Substitutions in a minibinder against DprA-like DNA processing chain A

The target was DprA-like DNA processing chain A, possibly a single domain of it, with this sequence: MTRVVLVTGSRDLTEEHIVHEELYTEARKAGGLRNLTVRHGGATGADHWAHTFCVKHPEVTEDEVKADWNRDCTGQCFHGPRYKDGKPYCPVAGVLRNQAMVDKGADIALAFPRGQARGTNDCIRRAKKAQIPVVVR

The site spanned helices and neighboring loops, and mixed charged, aromatic and aliphatic side chains. The starting design was this 92-residue minibinder: GLEEALKELQEDFEEDVQYYLPSYTPEQASELFDSFLKAYKSGISYEEWLRNNGFNVIQKDINNLDDYNDEEMAQLLLAMHWMRLEKILAAA

Co-folded model of the target and the binder:
Amino acid sequence: MTRVVLVTGSRDLTEEHIVHEELYTEARKAGGLRNLTVRHGGATGADHWAHTFCVKHPEVTEDEVKADWNRDCTGQCFHGPRYKDGKPYCPVAGVLRNQAMVDKGADIALAFPRGQARGTNDCIRRAKKAQIPVVVR
Amino acid sequence: GLEEALKELQEDFEEDVQYYLPSYTPEQASELFDSFLKAYKSGISYEEWLRNNGFNVIQKDINNLDDYNDEEMAQLLLAMHWMRLEKILAAA
């Protein structure tokens, strides 16, 4: 049995300690670090601090869900072919990643929005629709 | 069923429209959905539908959702709904 924590937040978040503090709280609720799964989007900031928590505590299961910005979705996406730096580019990849993280299910979402935070807010809205409790810091 | 799946899609669509485009009334969001569904069934592309409804189609190559404005976020979410619509109708 594992407790799954979804982390989302600002790419510019500098406060590693607040992310780690919340993750320790969730580990205690789980009965120990080995019972914790940390899901995040693999970005900078909040996601990175979730990653550093998992590096510091190898018994934690890390579930990284990156956006596939270079997916080739010609014929399966709303747009015609797009390319960035010679690679396929899909502008929808970020919202698809947020939906995928939520669709995998979580016991709680920890959100660390800063400023305009539209990506974090999108993830919060999806989590709430899925009836995942959200703690905002 | 088909009717239930379309109803759920419409509810999510209208919620996203009103959240990011708060000048839309519930009636205007519903009318926008009706045109969205009609456009899909008529073979009009999503980008053409966006232009027909006064949206500035996203041209940014940004890998960070925080760099999009509200209208751009609406376009991304409605694109996801366009993909959902495709799946719903293909299953019918």
């Amino acid at each position: 049995m594992t407790r799954v924590v979804l982390v989302t937040g600002s790419r510019d978040l500098t406060e590693e300690h607040i992310v780690h503090e919340e993750l320790y709280t969730e580990a205690r609720k789980a009965g120990g670090l080995r019972n914790l799964t940390v899901r995040h989007g693999g970005a900078t900031g909040a996601d990175h601090w979730a990653h550093t928590f998992c590096v510091k505590h190898p018994e934690v299961t890390e579930d990284e869900v990156k956006a596939d910005w270079n997916r080739d979705c010609t014929g399966q996406c709303f747009h015609g072919p797009r390319y960035k730096d010679g690679k396929p580019y899909c502008p929808v990849a970020g919202v698809l990643r947020n939906q995928a993280m939520v669709d995998k299910g979580a016991d709680i979402a920890l959100a660390f929005p800063r400023g305009q935070a539209r990506g974090t807010n999108d993830c919060i809205r999806r989590a709430k629709k899925a009836q995942i409790p959200v703690v905002v810091r | 069923g088909l009717e239930e799946a379309l109803k759920e899609l419409q509810e999510d669509f209208e919620e996203d429209v009103q959240y990011y485009l708060p000048s839309y009334t519930p009636e205007q969001a519903s009318e926008l959905f009706d045109s969205f569904l009609k456009a899909y069934k008529s073979g009009i592309s999503y980008e053409e539908w966006l232009r027909n409804n006064g949206f500035n189609v996203i041209q940014k190559d940004i890998n960070n959702l925080d760099d999009y404005n509200d209208e751009e976020m609406a376009q991304l979410l409605l694109a996801m709904h366009w993909m959902r619509l495709e799946k719903i109708l293909a299953a019918a």

Binder helix 1 faced target R125 and K129, and helix 3 lay against target F78. A long binder loop ran past target R11, W69, R82, K84 and Y89, while helix 4 met target V95, L96, R118, D122 and R126. All structures and binding effects described here came from calculation, not experiment. Each step tested one substitution in the binder against the incumbent, the best design up to that point.

Step 1. M to E at position 73, in helix 4, was predicted to weaken binding. Methionine had rested against target R118 and D122. Glutamate formed a salt bridge with the arginine but also lay near the aspartate, and repulsion between the acids probably outweighed that gain. M73 was kept.

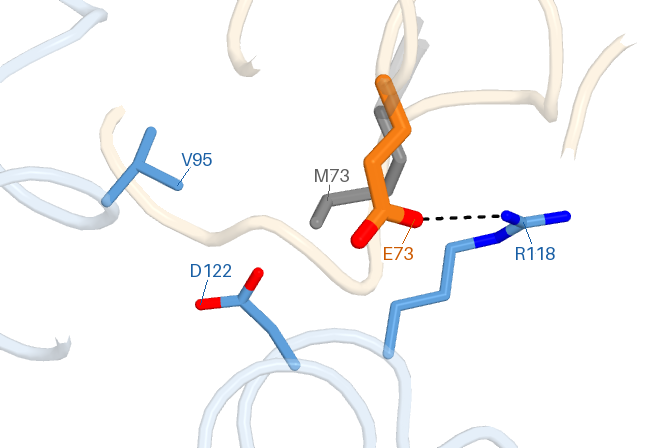
M (gray) to E (orange) at position 73, with target V95, R118 and D122 in blue. The close-ups each come from a single predicted structure, whose polar contacts are dashed; only those that persist from model to model count as bonds in the text.

Step 2. D to N at position 16, in helix 1, left predicted affinity about the same and was not adopted. Salt bridges to target R125 and K129 gave way to a hydrogen bond with R125, suggesting that a neutral polar group of similar size could serve here.

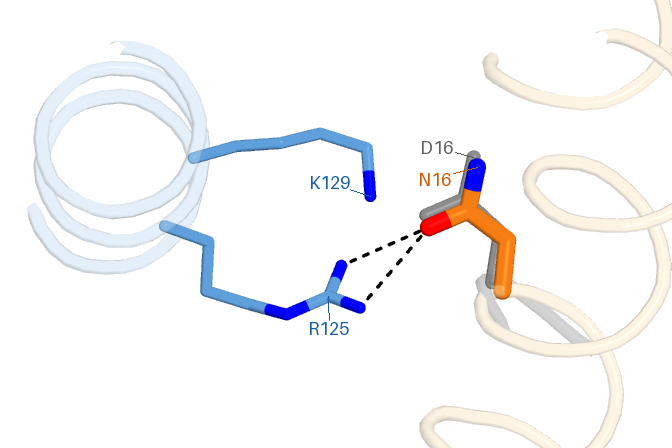
D to N at position 16, with target R125 and K129.

Step 3. N to D at position 63, in the long loop, was expected neither to help nor to hurt. Both residues lay against target W69 and hydrogen-bonded to target R11 through the backbone, so the added charge had no evident partner. The incumbent stood.

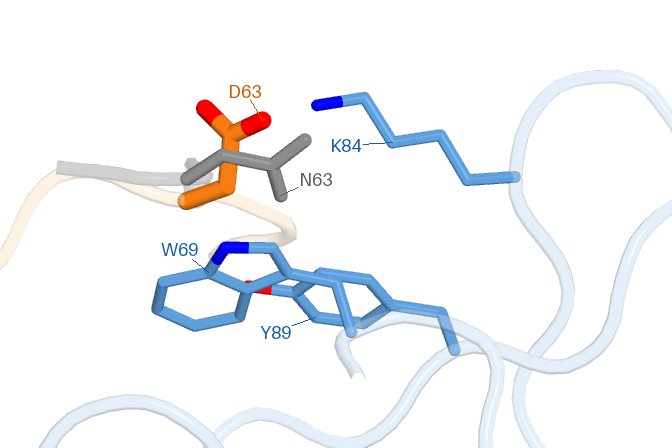
N to D at position 63, with target W69, K84 and Y89.

Step 4. N to A at position 69, just before helix 4, had little predicted effect and was set aside. Either residue only grazed target R118, so the amide apparently contributed little.

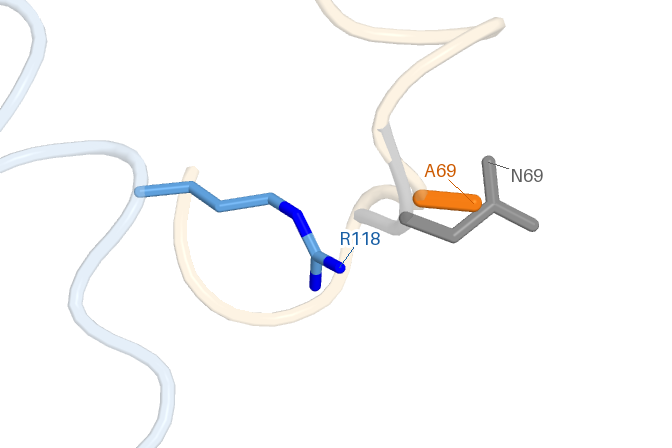
N to A at position 69, beside target R118.

Step 5. With N to R at position 63, predicted affinity rose. Arginine kept the contact with target W69 and hydrogen-bonded to target N70, while binder E15 gained a salt bridge to target R125. Backbone hydrogen bonds from the loop to target R11, K84 and Y89 were lost. The long, cationic side chain may have suited the tryptophan ring, although these mixed changes left the cause uncertain. This variant became the incumbent.

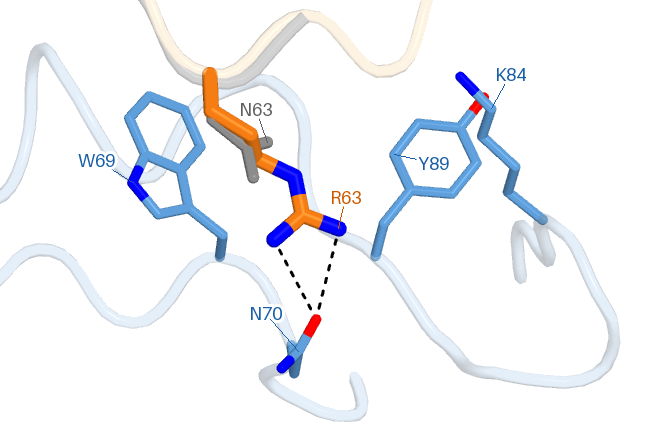
N to R at position 63, with target W69, N70, K84 and Y89.

Step 6. Y to Q at position 19, in helix 1, was predicted to destabilize the complex. Tyrosine had lain against target R125, which glutamine scarcely reached, and binder D16 lost its salt bridge to target K129. The ring probably offered the arginine a broad surface that an amide could not. Y19 stayed.

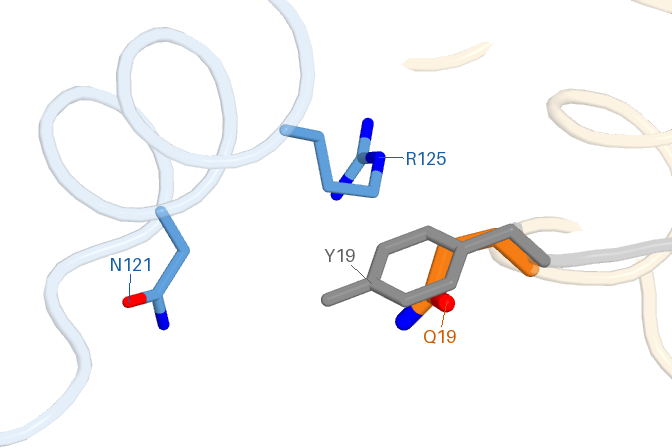
Y to Q at position 19, with target N121 and R125.

Step 7. D to V at position 16 was expected to hurt and was discarded. Valine could not keep the salt bridges to target R125 and K129, and binder Y19 also lost its contact with that arginine. Binder D12 paired with the arginine instead, but apparently did not make up for the missing polar group.

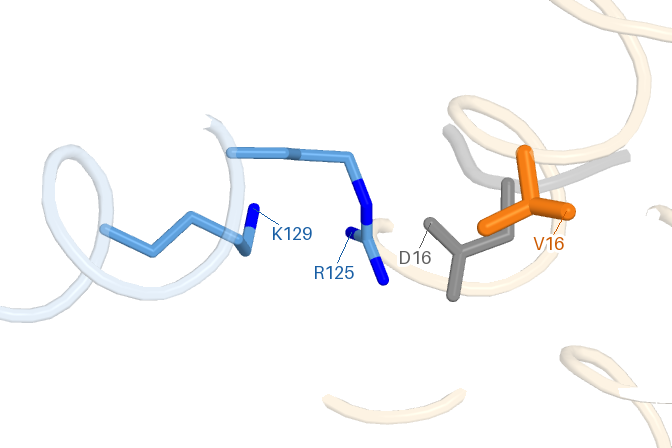
D to V at position 16, with target R125 and K129.

Step 8. Y to H at position 46, in helix 3, made little difference to predicted binding. Histidine met target F78 as tyrosine had, suggesting that a smaller ring sufficed. Binder L50 and I58 gained contact with the same phenylalanine, while salt bridges to target R82 and R125 were lost. Y46 was retained.

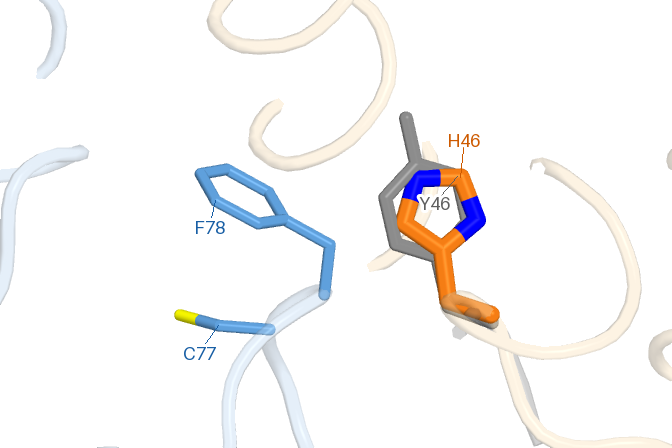
Y to H at position 46, with target C77 and F78.

Step 9. After D to I at position 61, in the long loop, predicted affinity was essentially unchanged. Isoleucine, like aspartate, leaned on target K84 and Y89, so these contacts did not seem to require a charge. The incumbent remained.

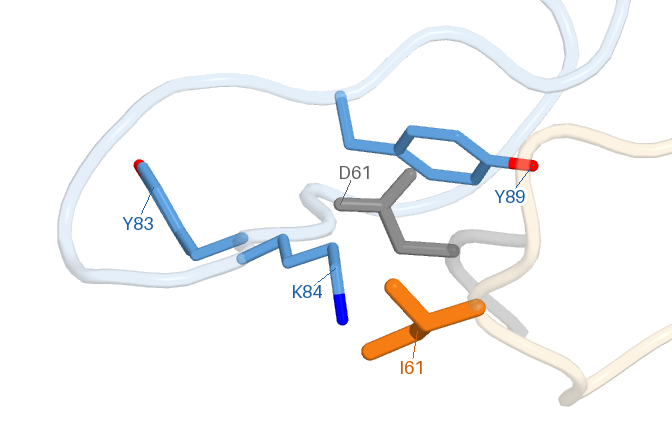
D to I at position 61, with target Y83, K84 and Y89.

Step 10. With D to E at position 16, predicted affinity fell. Glutamate still paired with target R125 but not with target K129, and the arginine lost its salt bridge to binder E15 and its packing with binder Y19. Since charge was conserved, the extra length probably disturbed this cluster. D16 was kept.

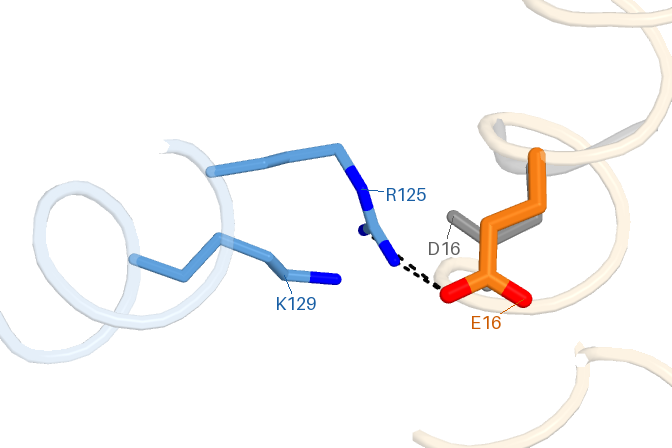
D to E at position 16, with target R125 and K129.

Step 11. M to E at position 80, in helix 4, was predicted to strengthen binding greatly. Methionine had touched target L96, Q99 and R126. Glutamate gave up the glutamine contact but stayed against the leucine and formed a salt bridge with the arginine. Its methylene groups and terminal charge plausibly matched this partly nonpolar, partly basic patch. E80 joined R63 in the incumbent, although binder D16 lost its bridge to target K129.

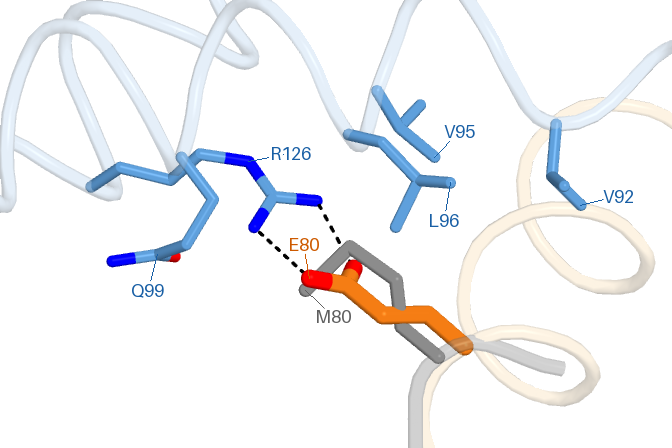
M to E at position 80, with target V92, V95, L96, Q99 and R126.

Step 12. Y to F at position 46 was predicted to be neutral and was not carried forward. The ring remained against target F78, so the hydroxyl appeared dispensable.

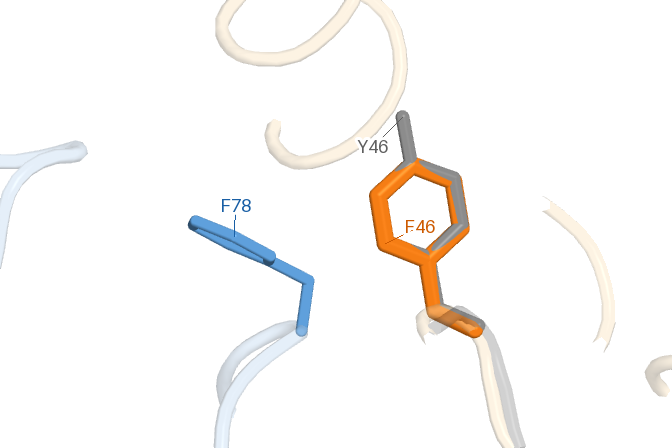
Y to F at position 46, beside target F78.

Step 13. D to E at position 61 left the predicted stability of the complex much as it was. Glutamate stayed against target Y89 and met target K84 through a backbone hydrogen bond in place of packing, while binder E47 lost its salt bridge to target R82. The position again seemed tolerant, and D61 stayed.

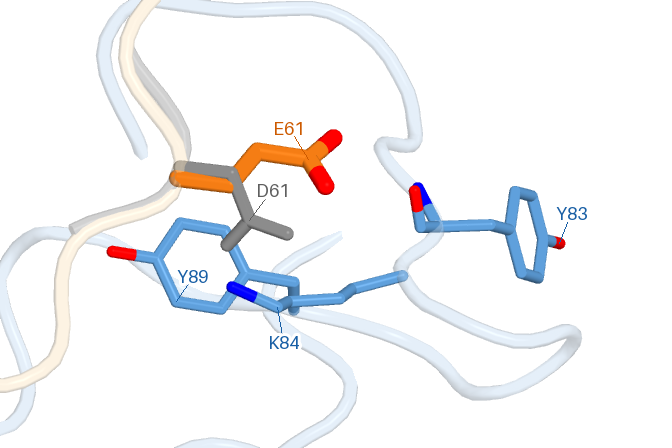
D to E at position 61, with target Y83, K84 and Y89.

Step 14. I to M at position 62, in the long loop, did not appreciably alter predicted affinity. Isoleucine had only brushed target W69 and Y89. With methionine, the backbone hydrogen-bonded to that tyrosine, without evident benefit. The incumbent was unchanged.

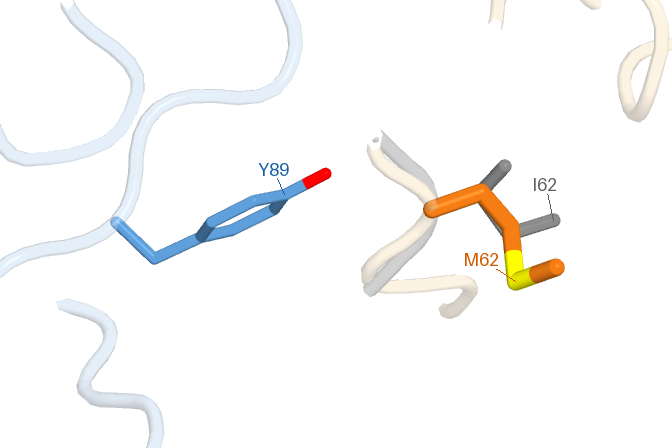
I to M at position 62, beside target Y89.

Step 15. D to E at position 16, now in the design carrying E80, was predicted to destabilize the complex severely. Aspartate had formed a salt bridge with target R125, whereas glutamate hardly contacted it. As in step 10, the longer acid seemed a poor geometric fit, and it was rejected.

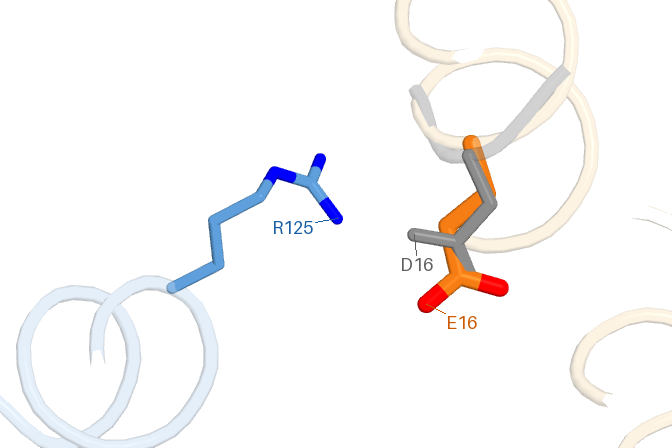
D to E at position 16, beside target R125.

Step 16. With E to D at position 80, predicted affinity fell sharply. Aspartate preserved the salt bridge to target R126 but no longer packed against target L96, and binder M73 lost contact with target D122. Charge alone thus appeared insufficient without glutamate's reach. E80 was retained.

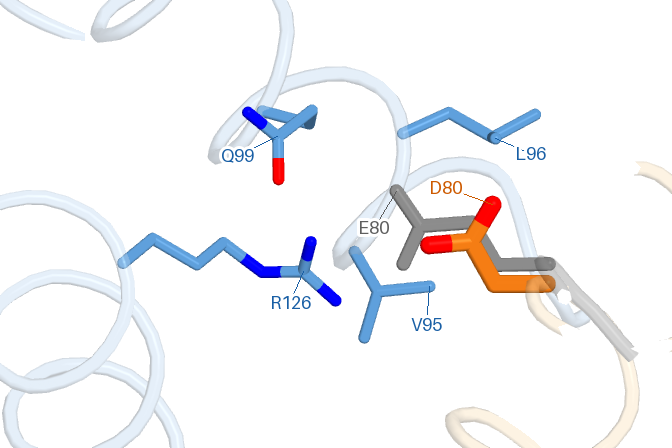
E to D at position 80, with target V95, L96, Q99 and R126.

Step 17. I to T at position 62 was expected to help and was adopted. Glancing contacts gave way to a backbone hydrogen bond with target Y89, but methionine had made that bond too, so it could not alone explain the gain. Binder D61 left target K84 and replaced binder E47 as the salt-bridge partner of target R82, and binder L50 met target F78. A small polar residue may have let the loop settle more favorably.

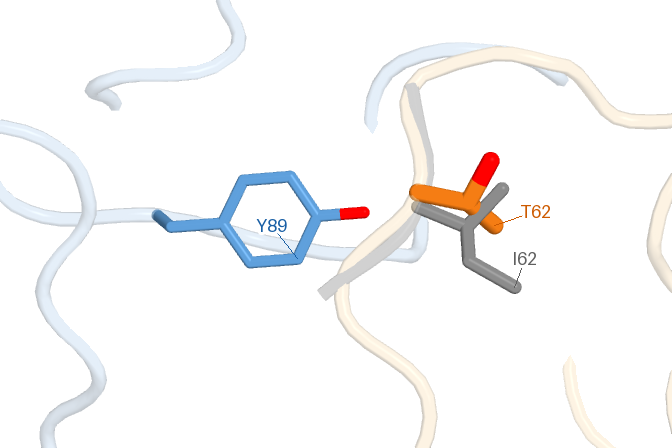
I to T at position 62, beside target Y89.

The best design overall carried T62, R63 and E80. Its interface was modelled with confidence, and it was predicted to bind far more strongly than the start. Its sequence was: GLEEALKELQEDFEEDVQYYLPSYTPEQASELFDSFLKAYKSGISYEEWLRNNGFNVIQKDTRNLDDYNDEEMAQLLLAEHWMRLEKILAAA

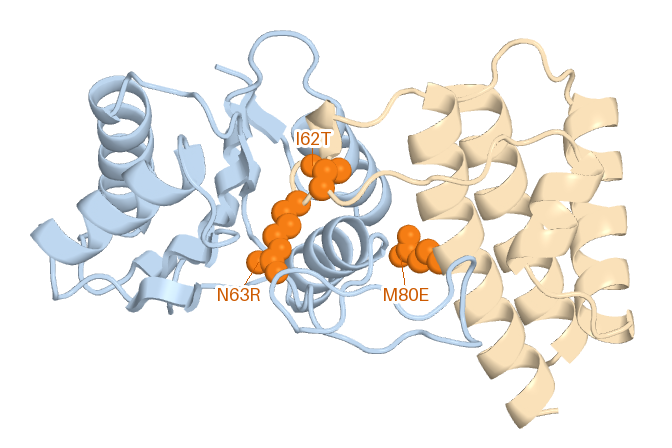
The final complex, with the target in pale blue, the binder in pale orange and the side chains that differ from the start as orange spheres.

The predictions favored a binder that met this target's basic residues with acids of suitable length while preserving nearby packing. The largest gain came from glutamate at binder position 80, which reached both target L96 and R126. Position 16 preferred a short polar residue, aspartate or asparagine, beside target R125, and tyrosine at position 19 covered the same arginine. In the binder loop, threonine was favored at 62 and arginine at 63. Position 46 accepted each ring tried against target F78, and positions 61 and 69 tolerated the substitutions tested. The predictions argued against shortening the acid at 80, placing glutamate or valine at 16, exchanging the ring at 19 for glutamine, or replacing binder M73 with an acid next to target D122.